Interviewer: What is the target, and where does the binder sit on it?

Designer: The target is a protein containing a HicB-like antitoxin domain. Its site combines strands, where hydrophobic side chains lie among acidic ones, with neighboring helices and loops. An 84-residue minibinder meets this surface mainly through its first two helices. All structures and binding outcomes here are computed predictions, not measurements.

Interviewer: The target sequence is: MQAVYPVLFTKTEDCILVEVPDLEVLTEGKDMKNAIDMARDAMELTCVTLEDHKKEIPAPSDTLDITKGTFSEDGETILSFVDIDSGEYRRKIDTKTVRRNVALPSWLNYEAEHAGINVSRVLQEALMNVLNVNRNI

The starting binder, our initial running best, is: SEYAERIMGYMKYTIGLLIEPVRELGDVFIAEKQIKLIMRQKRLAVVRGGVSEKELMEYLNEVKEELRKYSEEVAEIFEEYMNQ

A model of the two together, with the target as the first chain:
């Protein structure tokens, strides 16, 4: 689904606080670009979760009262609007490759990063070798 | 306070969105994203809301144990983030 939701951004000395009352999202970013990115990610995450559990997605409000935001006394609050696309979000997650969380010793992760190694490619090649398969994907 | 209650309200809502996918053997990737969001809300609850960190950690341990009933992997991820 695609929608545009009103978002409250509160600029403080340390960060930008993000509140999306319609979707009950609360997050933060280090600057405005990051705050917008964090807002979109959390909003899309919420929407896909609601869809997967067959819950109604709250309709966007037309506007918000910036004086009634949770952080209205913490800094300057502005009202903005953030677009979301839950279908695009799903496609980013659901790729031809399956994502899998792995745990690595911190020393190994450090060495791999500094050698410029593509860990995902190495893992894929190792699994293909163990399974005795060789395919171009 | 009302301020702390509002922050805790957001956090509890997000915890609900975490638990539902885990119960249905949901995507671990989605669960980890919810966990990251919860930990940001935890920080805001303590730092800005004045919520007791000790009491909040006790609550989060209960959430962790609830997650463990359905997924050891998700519970371990949750614990890892709790201790950062």
């Amino acid at each position: 689904m695609q929608a545009v939701y009103p978002v409250l951004f509160t600029k403080t000395e340390d960060c930008i606080l993000v509140e999306v009352p319609d979707l009950e999202v609360l997050t933060e970013g280090k600057d405005m670009k990051n705050a917008i990115d964090m807002a979109r990610d959390a909003m899309e995450l919420t929407c896909v979760t609601l869809e997967d559990h067959k819950k109604e997605i709250p309709a966007p409000s037309d506007t918000l009262d910036i004086t009634k935001g949770t952080f209205s006394e913490d800094g300057e609050t502005i009202l903005s609007f953030v677009d979301i696309d839950s279908g695009e979000y799903r496609r980013k997650i659901d790729t031809k490759t399956v994502r899998r969380n792995v745990a690595l010793p911190s020393w190994l992760n450090y060495e791999a990063e500094h050698a410029g190694i593509n860990v995902s490619r190495v893992l894929q090649e190792a699994l293909m070798n163990v399974l005795n398969v060789n395919r171009n994907i | 306070s009302e301020y702390a209650e509002r922050i805790m309200g957001y956090m509890k809502y997000t915890i609900g969105l975490l638990i539902e996918p885990v119960r249905e053997l949901g995507d671990v990737f989605i669960a980890e994203k919810q966990i990251k969001l919860i930990m940001r809300q935890k920080r805001l609850a303590v730092v800005r809301g004045g919520v007791s960190e000790k009491e909040l950690m006790e609550y989060l341990n209960e959430v962790k144990e609830e997650l463990r009933k359905y997924s050891e992997e998700v519970a371990e991820i949750f614990e890892e983030y709790m201790n950062q």

What happens with the binder replacement R40W?

Designer: Arg40, in helix 2, rests against the target's Met38. With tryptophan, predicted affinity is about the same. The ring reaches target Leu17, Leu26, Thr27 and Glu28, hydrogen-bonding to the last. Among other shifts, binder Arg43 loses its salt bridge to that glutamate, so gains and losses may cancel. Arg40 stays.

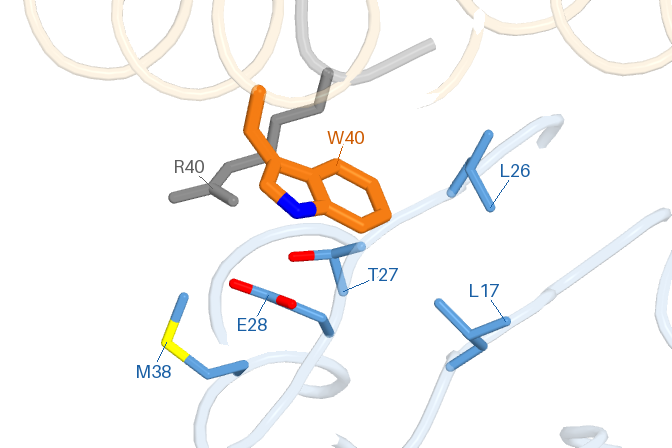
R40W beside target Leu17, Leu26, Thr27, Glu28 and Met38, with the old side chain gray, the new one orange and target residues blue. Here and below, any dashes link polar atoms that lie close in one sampled model; only those that persist from model to model count as bonds in the text.

Interviewer: And K33R, in the same helix?

Designer: Lys33 forms a salt bridge with target Asp41 and lies against Leu45 and Tyr89. The replacement is computed to be neutral and is not kept. Arginine preserves the bridge and the leucine contact, and hydrogen-bonds to the tyrosine. Either long, positive side chain seems able to do this job.

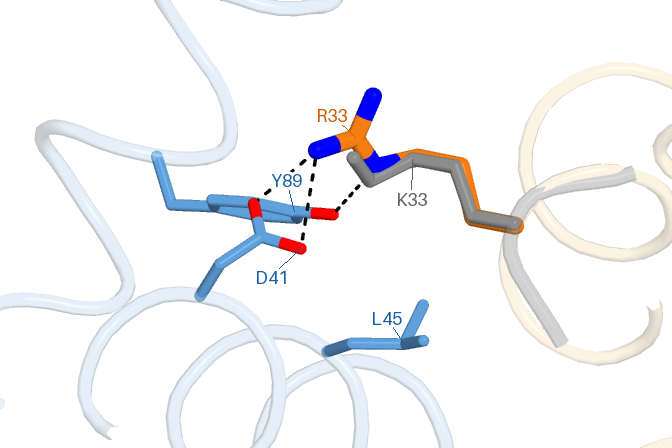
K33R with target Asp41, Leu45 and Tyr89.

Interviewer: What does R6L do in helix 1?

Designer: Arg6 makes a salt bridge to target Glu19 and hydrogen bonds to Thr70 and the backbone of Lys68. Predicted affinity hardly moves with leucine. It retains only nonbonded contact with target Thr70, while binder Tyr3 slips off target Thr70 and Phe71. Perhaps the arginine's polar bonds only just repay the cost of shedding water. The running best stands.

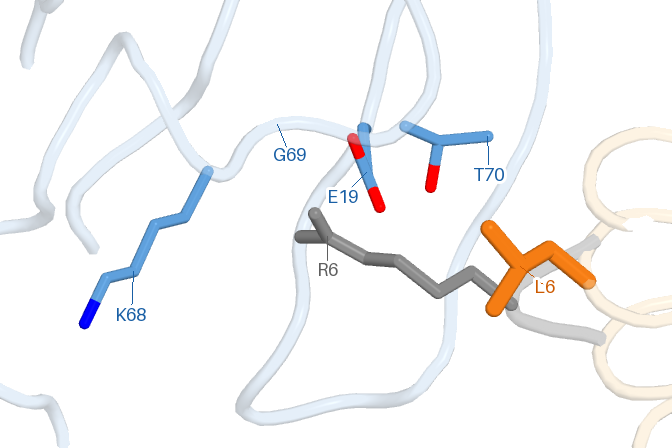
R6L with target Glu19, Lys68, Gly69 and Thr70.

Interviewer: How about R6N?

Designer: This removes the same arginine from target Glu19, Lys68 and Thr70, and predicted affinity is again level. Asparagine touches Thr70, and binder Tyr3 settles against target Asp74. A short polar residue apparently serves as well as a hydrophobic one, and the variant is set aside.

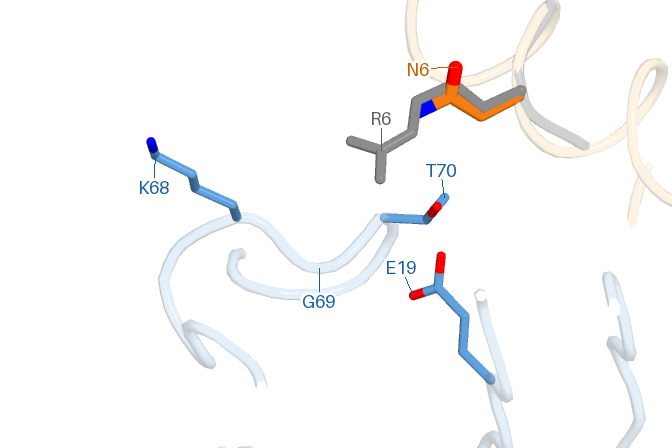
R6N near target Glu19, Lys68, Gly69 and Thr70.

Interviewer: Further along helix 1, what about E24N?

Designer: The binder's Glu24 leans on target His53 and hydrogen-bonds to it. Asparagine is computed to make no real difference, so glutamate remains. The new side chain has no lasting contact with the target, which suggests that the hydrogen bond contributes little overall.

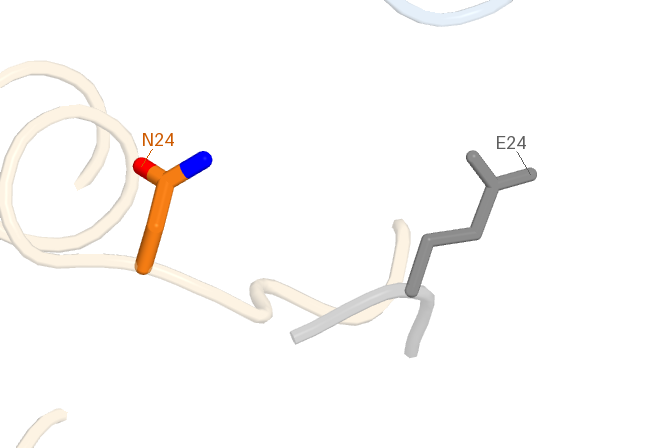
E24N with the old binder overlaid on the new pose and no target residue near enough to draw.

Interviewer: What if R6E reverses the charge at position 6?

Designer: Arg6 pairs with the target's acidic Glu19 and bonds to the loop at Lys68 and Thr70. Even with glutamate, predicted affinity is essentially unchanged. The new residue touches Thr70, while binder Tyr3 trades its packing against target Thr70 and Phe71 for Asp74. Arginine stays, but the position appears tolerant of hydrophobic, neutral polar and acidic side chains alike.

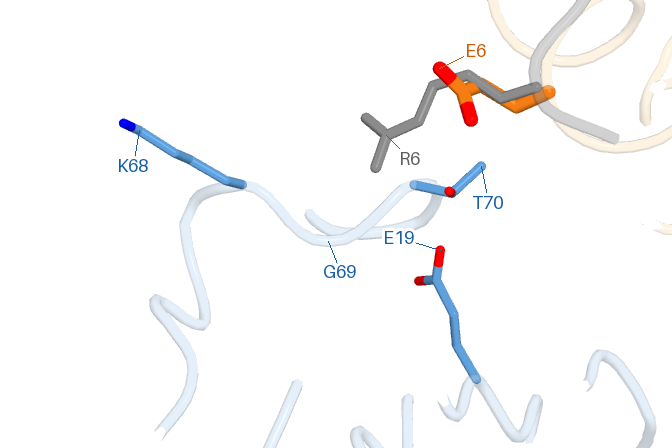
R6E alongside target Glu19, Lys68, Gly69 and Thr70.

Interviewer: How does E32Q fare?

Designer: Glu32, in helix 2, only grazes target Asn101. The replacement is neutral in the prediction and is left out. Glutamine finds no steady partner on the target, so this position is probably too peripheral for its charge to matter.

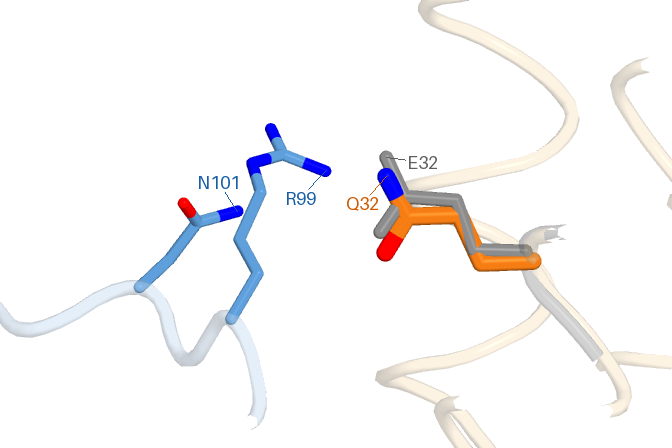
E32Q with target Arg99 and Asn101.

Interviewer: What comes of R48V?

Designer: Arg48, in helix 2, contacts target Thr12 and Leu17, with a hydrogen bond to the threonine and a salt bridge to Asp74. Predicted affinity is higher with valine, and this variant becomes the running best. Valine gives up those contacts and sits against target Phe71, which binder Tyr3 releases. A compact hydrophobic group may suit this aromatic neighbor better than a flexible, charged one that is costly to immobilize and take out of water.

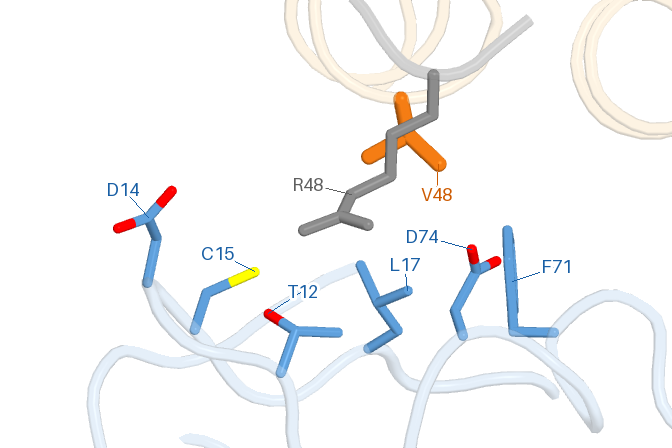
R48V among target Thr12, Leu17, Phe71 and Asp74.

Interviewer: With Val48 in place, what does F29V do?

Designer: In the running best, Phe29 of helix 2 lies against target Ile93 and Val98. Shrinking it leaves predicted affinity about where it is. Valine merely brushes Ile93, and binder Leu25 loses contact with target His53. The aromatic packing seems to add little, though Phe29 is retained.

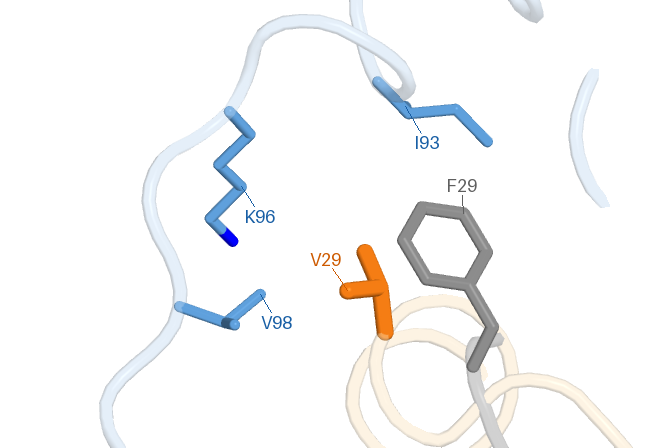
F29V with target Ile93, Lys96 and Val98.

Interviewer: And next door, I30M?

Designer: Ile30 touches Leu45 on a target helix. Methionine is computed to be neither favorable nor unfavorable, and is not adopted. It contacts target Ile93 instead, plausibly exchanging one hydrophobic contact for another of similar worth.

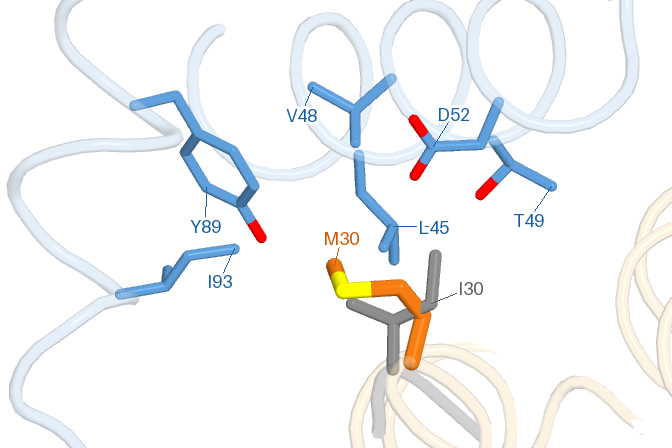
I30M among target Leu45, Val48, Thr49, Asp52, Tyr89 and Ile93.

Interviewer: What is the result of P21Y?

Designer: Pro21, in helix 1, sits against target His53. Predicted affinity holds steady with tyrosine, so the running best is unchanged. The ring spreads over target Thr49, Asp52 and His53, and the residue's backbone hydrogen-bonds to the histidine. However, binder Leu17 loses target Thr46 and Thr49, and binder Leu25 shifts from His53 to Asp52. The bulky ring may displace as much as it adds.

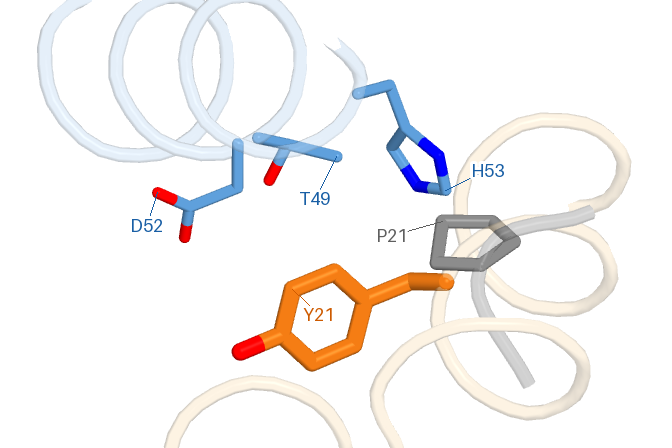
P21Y with target Thr49, Asp52 and His53.

Interviewer: What about Y3K, near the start of helix 1?

Designer: Tyr3 now rests on the target's loop residues Thr70 and Asp74. The replacement is computed to be favorable, and Lys3 joins Val48 in the running best. Lysine forms a salt bridge with Asp74, which lost its arginine partner with R48V. A positive side chain likely complements that carboxylate better than an aromatic ring does.

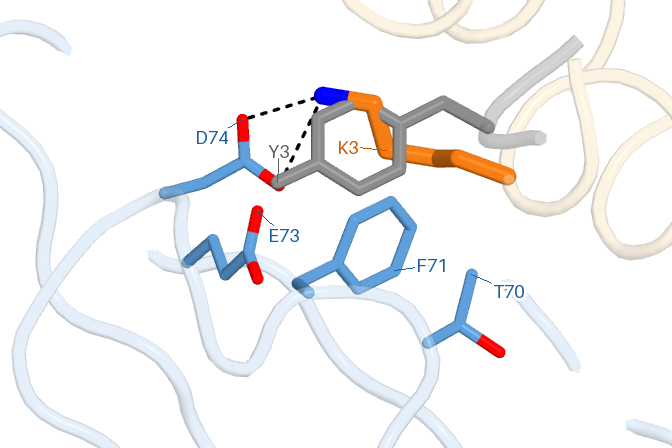
Y3K with target Thr70, Phe71, Glu73 and Asp74.

Interviewer: How does P21T compare with that design?

Designer: Pro21 still lies against target His53. Threonine gives higher predicted affinity and is carried forward. It only skims target Thr49 and His53. Elsewhere, binder Phe29 gains target Val98, binder Leu17 loses target Thr46, and binder Asp27 approaches the like-charged target Asp52. These contacts do not explain the gain. Removing proline might relax the helix, but tyrosine removes it too without benefit, so the new residue's size may also matter.

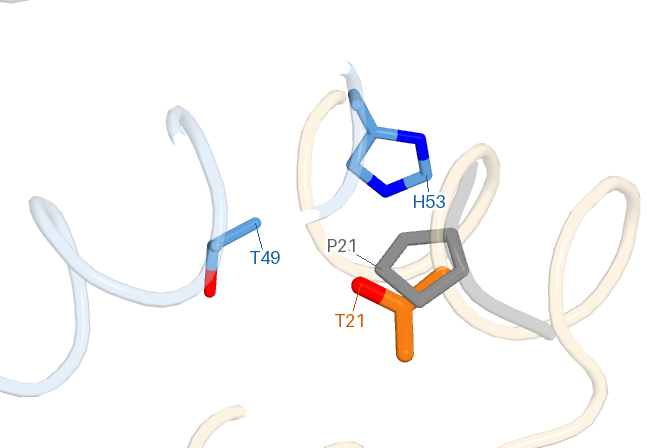
P21T with target Thr49 and His53.

Interviewer: Back in helix 2, what does L37Y do?

Designer: Leu37 contacts target Ala42. Predicted affinity is similar with tyrosine, and leucine stays. The ring keeps Ala42, adds target Leu45 and hydrogen-bonds to the backbone of target Leu26, while binder Gln41 loses its packing against Leu26. That loss, or the cost of burying a hydroxyl, could offset the additions.

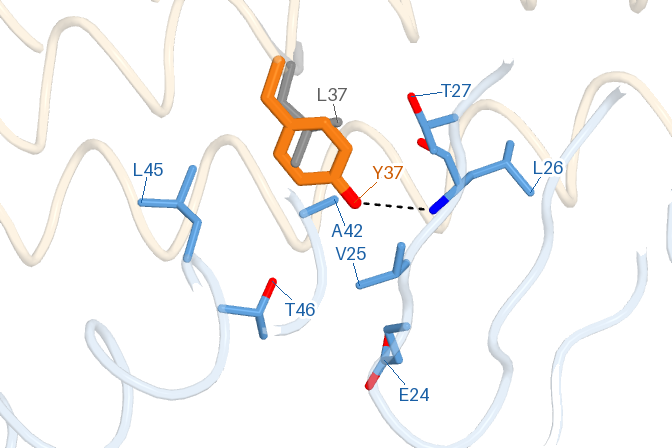
L37Y among target Val25, Leu26, Thr27, Ala42, Leu45 and Thr46.

Interviewer: And R43K?

Designer: Arg43, in helix 2, forms a salt bridge with target Glu28. The computed effect is negligible, so lysine is not taken up. It makes no persistent target contact, and the bridge from binder Glu73 to target Arg100 also disappears, while binder Leu44 gains target Leu17. The bridges may be worth little, or the added packing may compensate.

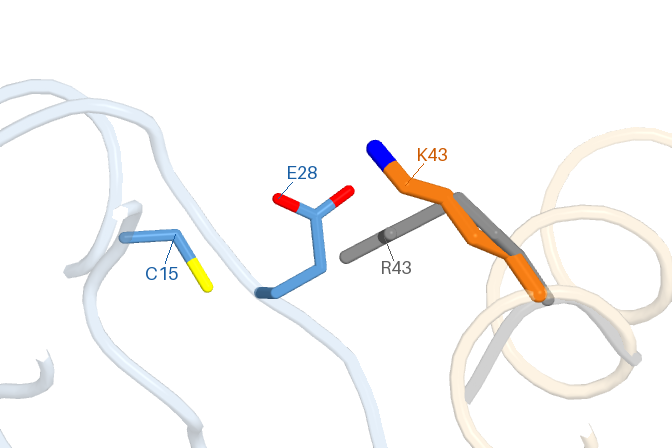
R43K with target Cys15 and Glu28.

Interviewer: What happens with Q41E?

Designer: Gln41, also in helix 2, touches target Leu26 and hydrogen-bonds to its backbone. There is no appreciable change in predicted affinity, and glutamine remains. Glutamate keeps the contact without the bond. Binder Arg40 gains a hydrogen bond to target Thr27, while binder Leu44 loses Leu26 and binder Glu73 loses its bridge to target Arg100. The contacts do not clearly explain why this balances out.

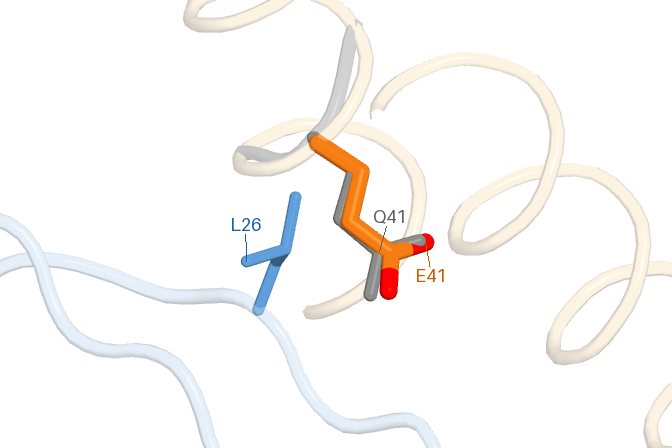
Q41E with target Leu26.

Interviewer: Which design is best overall?

Designer: The one carrying R48V, Y3K and P21T, whose predicted affinity is far higher than the start's and whose interface is modeled with confidence. Its sequence is: SEKAERIMGYMKYTIGLLIETVRELGDVFIAEKQIKLIMRQKRLAVVVGGVSEKELMEYLNEVKEELRKYSEEVAEIFEEYMNQ

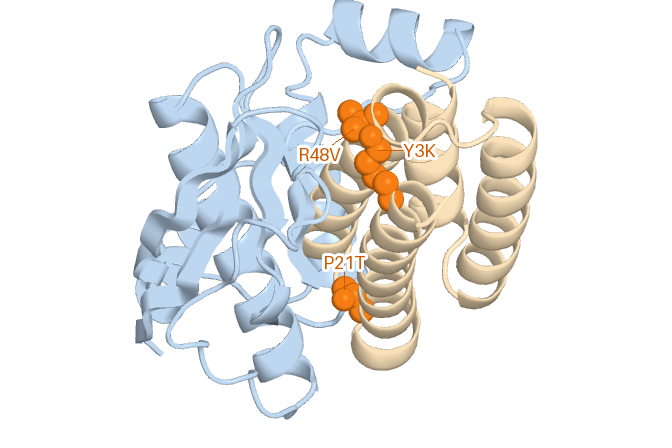
The whole final complex, with the target pale blue, the binder pale orange and side chains that differ from the start as orange spheres.

Interviewer: So what does this target want from a binder?

Designer: The predictions favor a hydrophobic center with polar partners around it. Binder Ile7, Tyr10, Leu44 and Val48 cover the target patch around Leu17, Leu26 and Phe71, while binder Leu17, Ile30, Lys33, Gln34 and Leu37 line the target helix bearing Ala42, Leu45 and Thr49. Tyr10 and Gln34 add hydrogen bonds to target Glu19 and Thr49, respectively. Several of these positions are never varied, so their importance is inferred from contacts alone.

The clearest preferences are a small hydrophobic residue at binder position 48, a positive one at position 3 facing target Asp74, and threonine over proline or tyrosine at position 21. Position 6 is permissive, position 33 accepts lysine or arginine, and positions 30 and 37 tolerate methionine and tyrosine, respectively. The predictions argue against arginine at position 48, and against judging a design by how many contacts it shows: larger aromatic residues at positions 21, 37 and 40 gain contacts while their neighbors lose others, and predicted affinity stays about the same.